A binder at this site on a bacterial MobV family relaxase has two kinds of chemistry to satisfy. The backbone of a target strand needs hydrogen-bond partners, while the side chains around it mix greasy and aromatic surface with positive charge.

Target sequence: MANYAIMRCKKLTGMGSVASALQHCYRERETPNADAERTPKNHCSVSQSADEAMGKLRELLPEKRRKDAVLCVEYVMTASPEWWDKATPRQQAEFFARSEQWLENKYGKDRVVAAVVHRDEATPHLSAFVVPL

Starting binder: DDDEDFFFDNVEEDYDPLNLTPATIARLSRLSKKYQKINKKYQRVLRSFAEALGLDPDNGSFFVPVKGGPLFLFKMN

Backbone model:
Amino acid sequence: MANYAIMRCKKLTGMGSVASALQHCYRERETPNADAERTPKNHCSVSQSADEAMGKLRELLPEKRRKDAVLCVEYVMTASPEWWDKATPRQQAEFFARSEQWLENKYGKDRVVAAVVHRDEATPHLSAFVVPL
Amino acid sequence: DDDEDFFFDNVEEDYDPLNLTPATIARLSRLSKKYQKINKKYQRVLRSFAEALGLDPDNGSFFVPVKGGPLFLFKMN
């Protein structure tokens, strides 16, 4: 069986939805799929809290925008569980670094307001939040 | 290029296939062209992300619609 790399994009169109998603990402809301004992293994490379990420996002958003404008895009990058089981620490770090660099190349570094490597769920993954406006 | 045109709209068009007016046909044609442009953007994303990871872009695919946006999948070496 082939292993897979996976990238999911999800649009967020309301400030409340963005705040809720960021709070979930930073484990500042209830996260039933996460193991709290493993949460200290997570790594935040941009903002260190949902509030910090929201602050950056507010500075980037135009004052005048459509009600249904995409305020933020949530990215999740990961690979199949079998790949993670066999990957060396160097391979894992390289996957996350290349994924984050790709986002910065696509949107600009200042547009990536949050990037968190989660290691407290079933499969390691990068959760990132970008402002496309 | 507006990044807002990266996601398929949730279009709830009510039309009668037995009575398509010229106005409805024009709207559907514009929607089709918009979706073709979005599909081209997804193909470019597929290629660029595969290249960033050192993967073969010909072994990648994407799935739409997915709740909130597309899902990209790449076979690993």
């Amino acid at each position: 069986m082939a292993n897979y790399a996976i990238m999911r994009c999800k649009k967020l169109t309301g400030m409340g939805s963005v705040a809720s998603a960021l709070q979930h990402c930073y484990r500042e809301r209830e996260t039933p799929n996460a193991d709290a004992e493993r949460t200290p293994k997570n790594h935040c490379s941009v903002s260190q809290s949902a509030d910090e990420a929201m602050g950056k996002l507010r500075e980037l958003l135009p004052e005048k925008r459509r009600k249904d404008a995409v305020l933020c895009v949530e990215y999740v990058m990961t690979a199949s569980p079998e790949w993670w089981d066999k990957a060396t620490p160097r391979q894992q770090a390289e996957f996350f670094a290349r994924s984050e660099q790709w986002l910065e190349n696509k949107y600009g570094k200042d547009r990536v307001v949050a990037a968190v490597v989660h290691r407290d769920e079933a499969t390691p993954h990068l959760s990132a939040f970008v402002v496309p406006l | 290029d507006d990044d807002e045109d990266f996601f398929f709209d949730n279009v709830e068009e009510d039309y009668d296939p037995l009575n398509l007016t010229p106005a409805t046909i024009a709207r559907l044609s514009r929607l089709s062209k918009k979706y073709q442009k979005i599909n081209k953007k997804y193909q470019r994303v597929l290629r660029s992300f595969a290249e960033a990871l050192g993967l073969d872009p010909d072994n990648g695919s994407f799935f739409v619609p997915v709740k909130g946006g597309p899902l990209f999948l790449f076979k690993m070496n």

All structures and binding outcomes here are computational estimates, and none has been measured. Each design makes one mutation in the template, the best binder so far, which is initially the starting sequence.

## Design 1

Problem: What does F8->D, in a binder loop, do to predicted affinity?

Solution: Predicted affinity is lower, so F8 stays. Phenylalanine has no stable target partner, and aspartate only grazes target K11. Neighbouring binder F7 loses contact with target V70, suggesting that the mutation unsettles the loop.

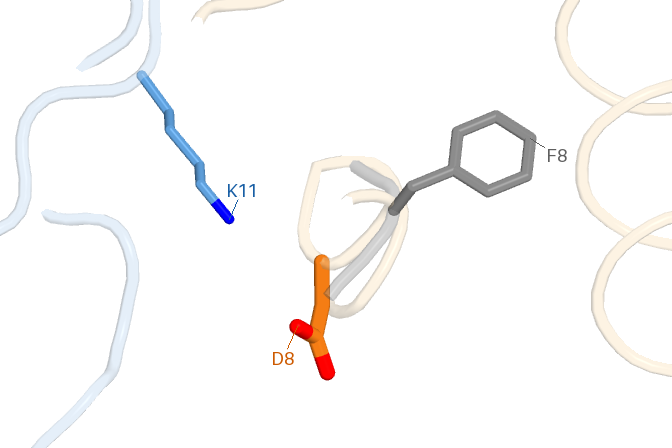
F8->D near target K11, with the old side chain gray, the new one orange and target residues blue. Dashes in these pictures mark polar contacts in a single prediction; the discussion ignores those that don't recur across predictions.

## Design 2

Problem: How does P70->V, in the binder's second strand, fare?

Solution: It comes out far ahead in the prediction and becomes the template. Both residues rest against target C9 and share a backbone hydrogen bond with it. Valine, however, has the backbone NH that proline lacks and favors an extended shape, so it probably makes a better pairing strand. Elsewhere, binder D14 gains a salt bridge to target K10 and binder P17 meets target R8 and V76, although binder L73 leaves target I6.

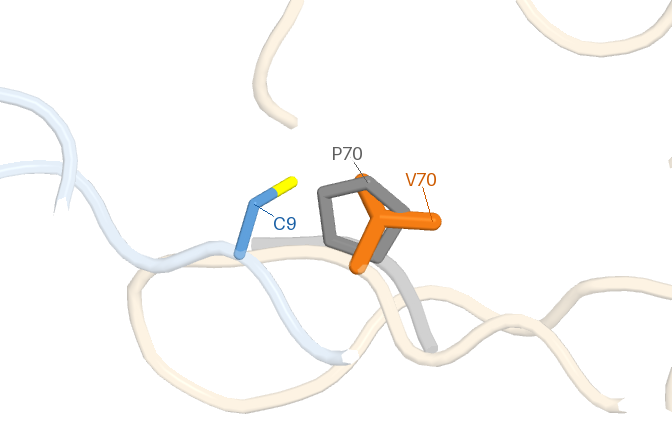
P70->V beside target C9.

## Design 3

Problem: Does the loop mutation L20->M change the prediction?

Solution: Predicted affinity is about the same, and L20 stays. Either hydrophobic side chain lies against target I6, so methionine's extra reach seems to add little.

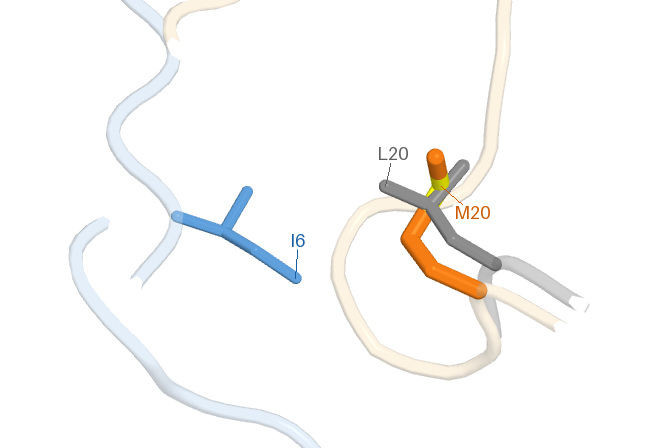
L20->M beside target I6.

## Design 4

Problem: What follows from F49->M in the binder's second helix?

Solution: The prediction is level, leaving the template unchanged. Methionine keeps the ring's contacts with target M7, M77, S99 and W102, suggesting that aromaticity is optional here. Binder F7 loses target C9 and V73, and binder D9 its salt bridge to target K11, without evident cost.

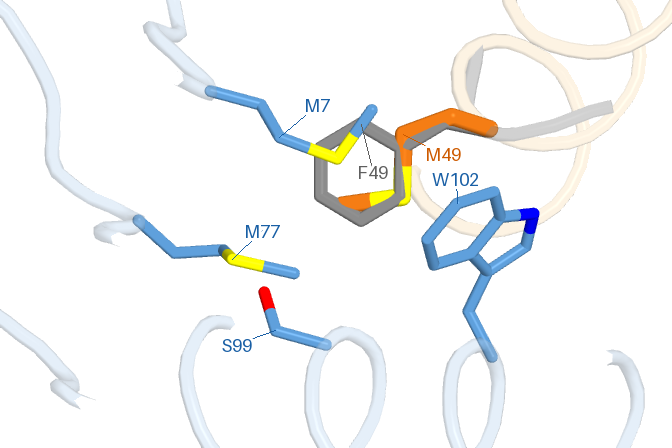
F49->M among target M7, M77, S99 and W102.

## Design 5

Problem: How does the loop mutation F6->M compare with the template?

Solution: The two roughly tie in the prediction, so F6 remains. The ring only brushes target C9 and methionine finds no lasting partner, so there is probably little to lose.

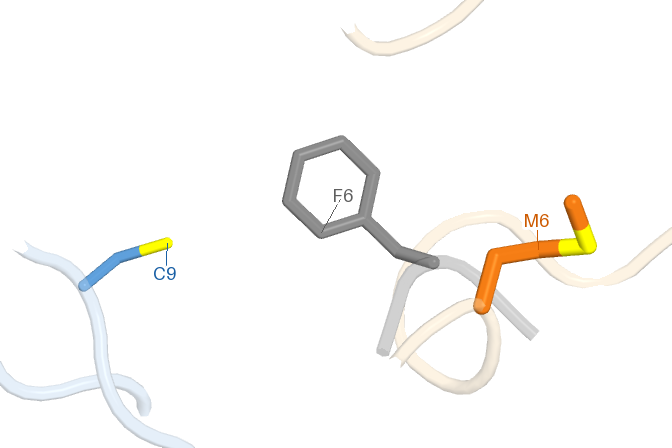
F6->M near target C9.

## Design 6

Problem: G68->A adds a methyl group to a binder loop. With what result?

Solution: It is computed to be neutral and is not kept. Glycine's backbone hydrogen bond with target K11 gives way to packing against target K10, which loses its polar links to binder D14 and K67. The new packing, including binder F6 against target C9, may compensate.

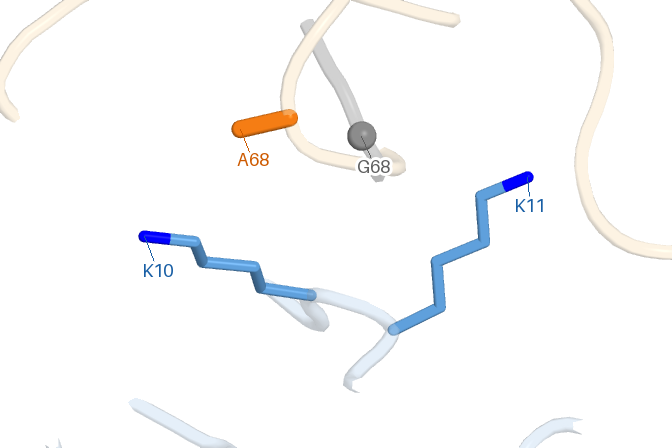
G68->A with target K10 and K11.

## Design 7

Problem: What is the effect of F72->Y in the second strand?

Solution: This design is predicted to bind more weakly and is set aside. Both residues touch target M7 and hydrogen-bond to its backbone, but tyrosine's hydroxyl gains no target partner and may be costly in greasy surroundings. Binder F7, D9 and K67 also lose contacts with target C9, K11 and K10, respectively.

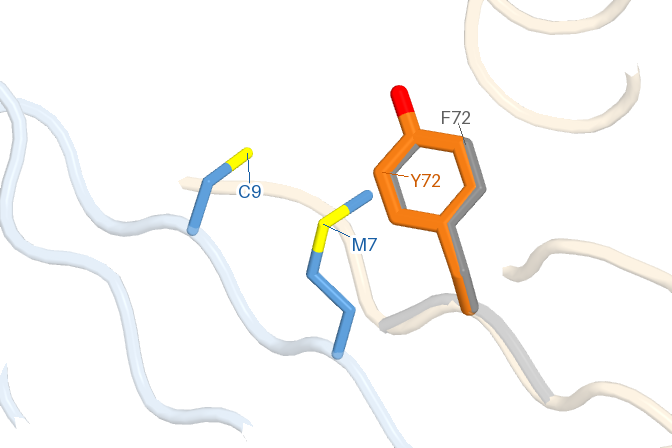
F72->Y with target M7 and C9.

## Design 8

Problem: M76->F places a ring near the binder's C terminus. What happens?

Solution: Predicted affinity hardly moves, and M76 stays. Phenylalanine preserves the backbone hydrogen bond to target N3 and the packing against N3, Y4, A5 and W83. It also reaches target A79, with no apparent benefit.

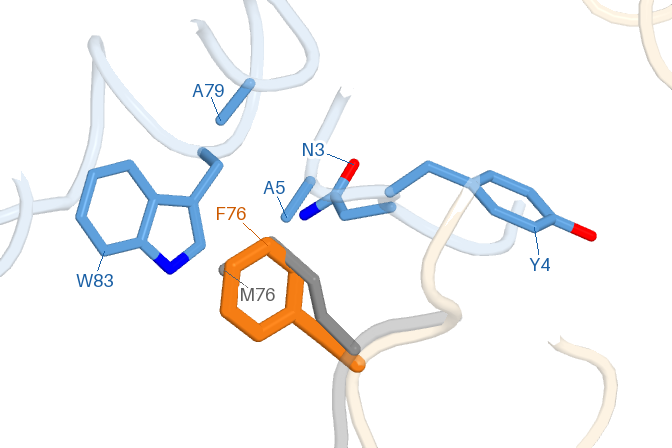
M76->F among target N3, Y4, A5, A79 and W83.

## Design 9

Problem: How does L53->V, in the second helix, perform?

Solution: It draws level in the prediction and is not adopted. Valine still touches target F95 but loses leucine's backbone hydrogen bond to target R98. New contacts, including a salt bridge from binder E4 to target R66, may offset that loss.

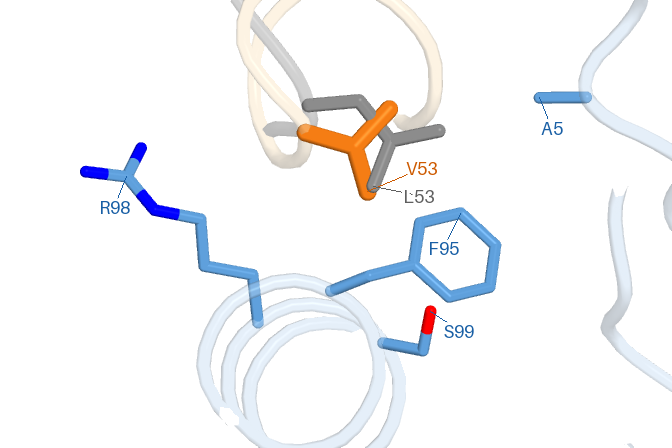
L53->V with target A5, F95, R98 and S99.

## Design 10

Problem: What does L71->V do in the second strand?

Solution: The mutation is computed to be unfavorable, so L71 remains. Both residues lie against target R8, and the contacts do not explain the difference. Possibly the longer leucine covers arginine's hydrocarbon stem better.

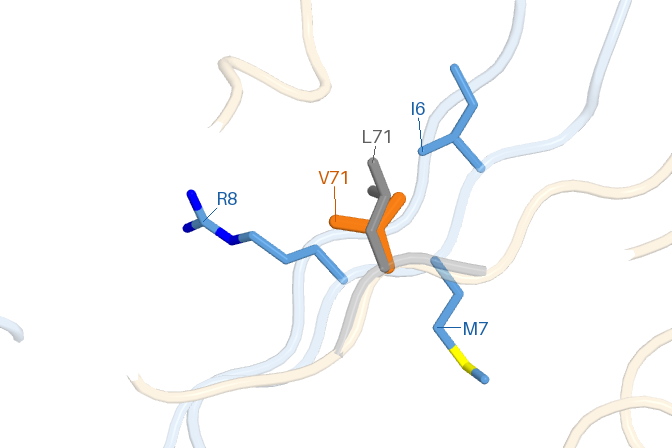
L71->V with target I6, M7 and R8.

## Design 11

Problem: Y42->A removes a ring from the second helix. How does the prediction respond?

Solution: Predicted affinity is higher, and this becomes the template, carrying V70 and A42. Neither residue has a stable target contact, so the effect is presumably indirect, perhaps through alanine's strong preference for helices. Binder F6 replaces F7 against target C9, and binder D9 loses its salt bridge to target K11, but neither shift clearly explains the gain.

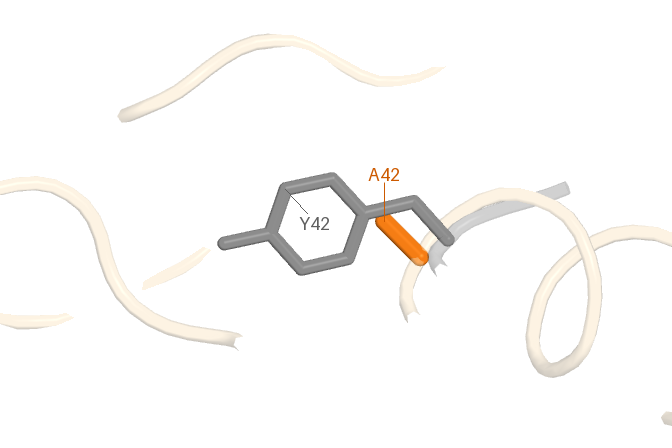
Y42->A, with no target residue near enough to be drawn.

## Design 12

Problem: What comes of replacing a loop proline by P17->I?

Solution: Computed binding is essentially unchanged, and P17 stays. Isoleucine meets the same target residues, R8 and V76, while nearby binder L18 and L20 lose hold of target T78 and I6. Proline appears adequate in this loop.

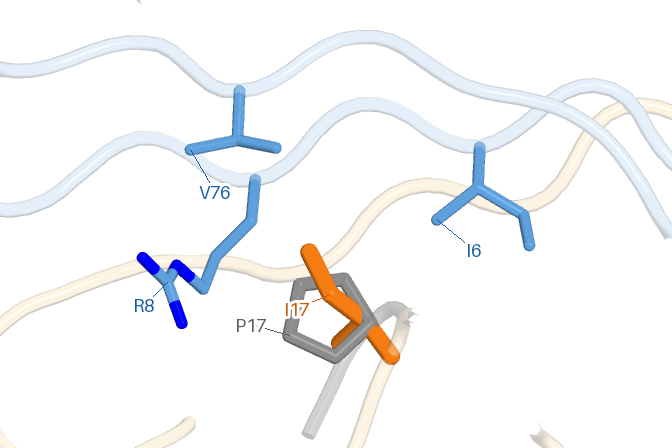
P17->I with target I6, R8 and V76.

## Design 13

Problem: Where does L55->M, in the loop after the second helix, rank?

Solution: It ranks alongside the template in the prediction and is not kept. Methionine turns a glancing touch on target A5 into fuller packing, apparently too small a gain to matter.

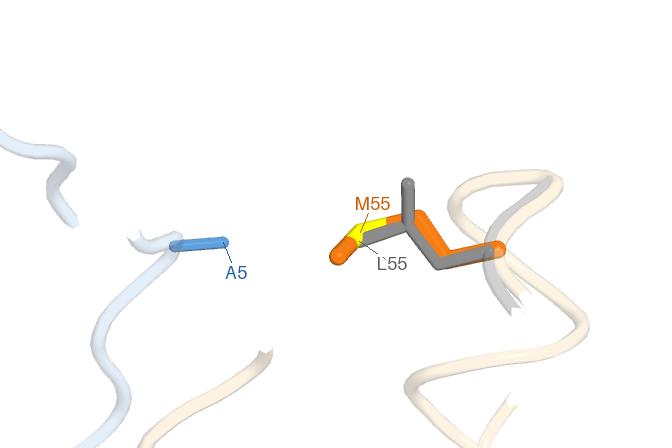
L55->M beside target A5.

## Design 14

Problem: How does M76->L affect the binder's tail?

Solution: The prediction stays flat, so methionine remains. Leucine reproduces the backbone hydrogen bond with target N3 and the contacts with N3, Y4, A5 and W83, suggesting that this spot accepts several hydrophobic shapes.

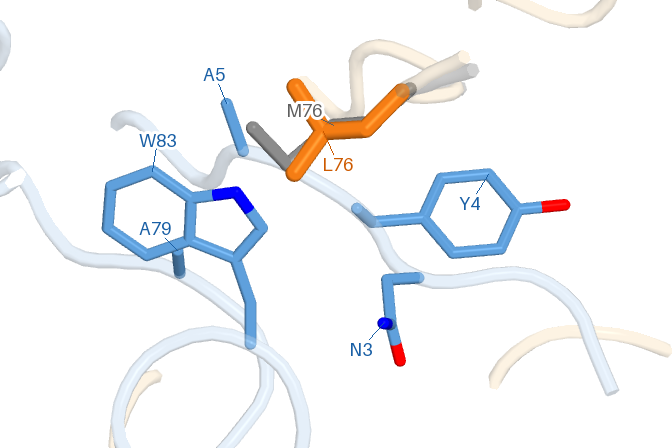
M76->L among target N3, Y4, A5, A79 and W83.

## Design 15

Problem: L18->F enlarges a loop side chain. What is the outcome?

Solution: Predicted affinity is similar, and L18 stays. The ring keeps target T78 and H125 and adds V76, but binder P17 loses that same V76 contact, so packing seems merely redistributed.

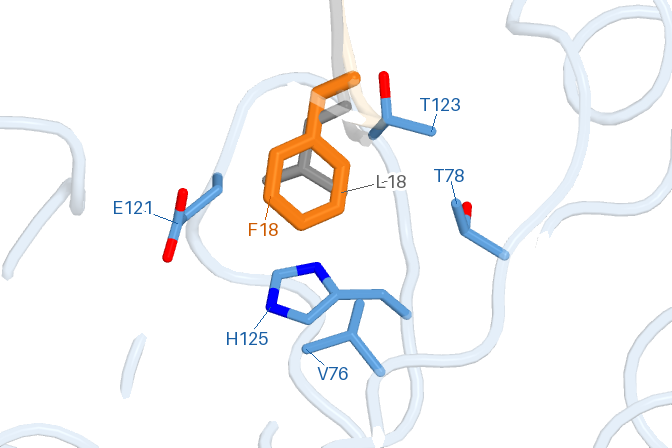
L18->F with target V76, T78, E121, T123 and H125.

## Design 16

Problem: What does a hydroxyl do in the second helix, with F49->Y?

Solution: It makes little computed difference, and the template stands. Tyrosine retains target M7, M77, S99 and W102 and adds a hydrogen bond to S99. That bond may only repay the cost of taking the hydroxyl out of water.

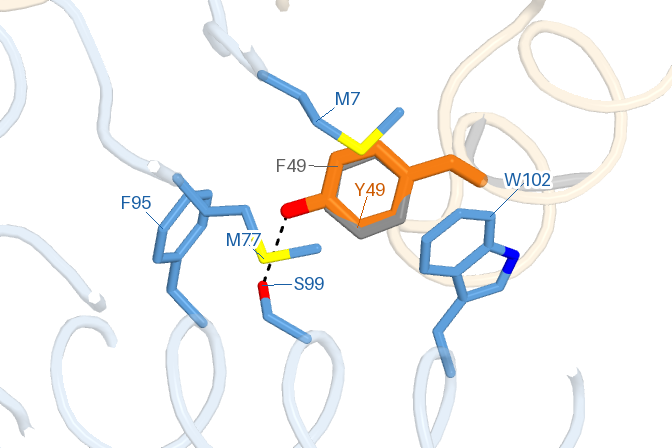
F49->Y among target M7, M77, F95, S99 and W102.

## Design 17

Problem: How does the second strand respond to F72->W?

Solution: The design is predicted to bind about as tightly as the template, which keeps F72. Tryptophan holds the backbone bond and packing with target M7 and also reaches target C9, as binder F7 now does. Since a larger ring fits, tyrosine's setback more likely reflects its hydroxyl than its size.

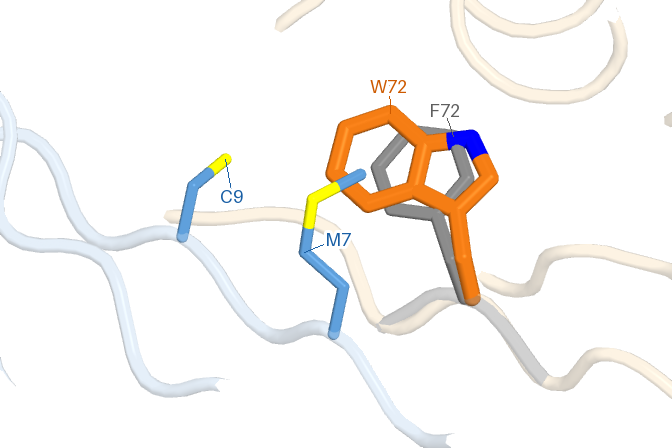
F72->W with target M7 and C9.

## What the predictions favor

The best binder is design 11, which combines P70->V and Y42->A and is predicted to bind far more tightly than the start.

Final binder: DDDEDFFFDNVEEDYDPLNLTPATIARLSRLSKKYQKINKKAQRVLRSFAEALGLDPDNGSFFVPVKGGVLFLFKMN

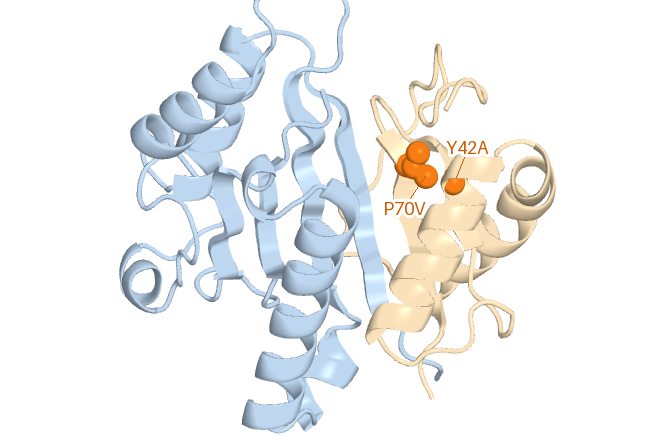
The final complex, with the target pale blue, the binder pale orange and the side chains changed by P70->V and Y42->A as orange spheres.

The predictions favor a binder strand and tail whose V70, F72, F74 and M76 pair backbone to backbone with target C9, M7, A5 and N3. Position 70 does much better with strand-forming valine than with proline, 71 prefers leucine to valine, 72 takes phenylalanine or tryptophan, and 76 accepts methionine, leucine or phenylalanine.

Alongside, binder V45, F49, A52 and L53 cover the target's hydrophobic patch around W102 and F95. Position 49 works with a large, mostly nonpolar side chain, while position 42, away from the target, favors alanine over tyrosine. Hydrophobic loop residues at 17, 18 and 20 extend the interface, though the alternatives tried there bring no predicted gain. The choices to avoid are proline at 70, valine at 71, tyrosine at 72 and, at least in the starting binder, aspartate at 8.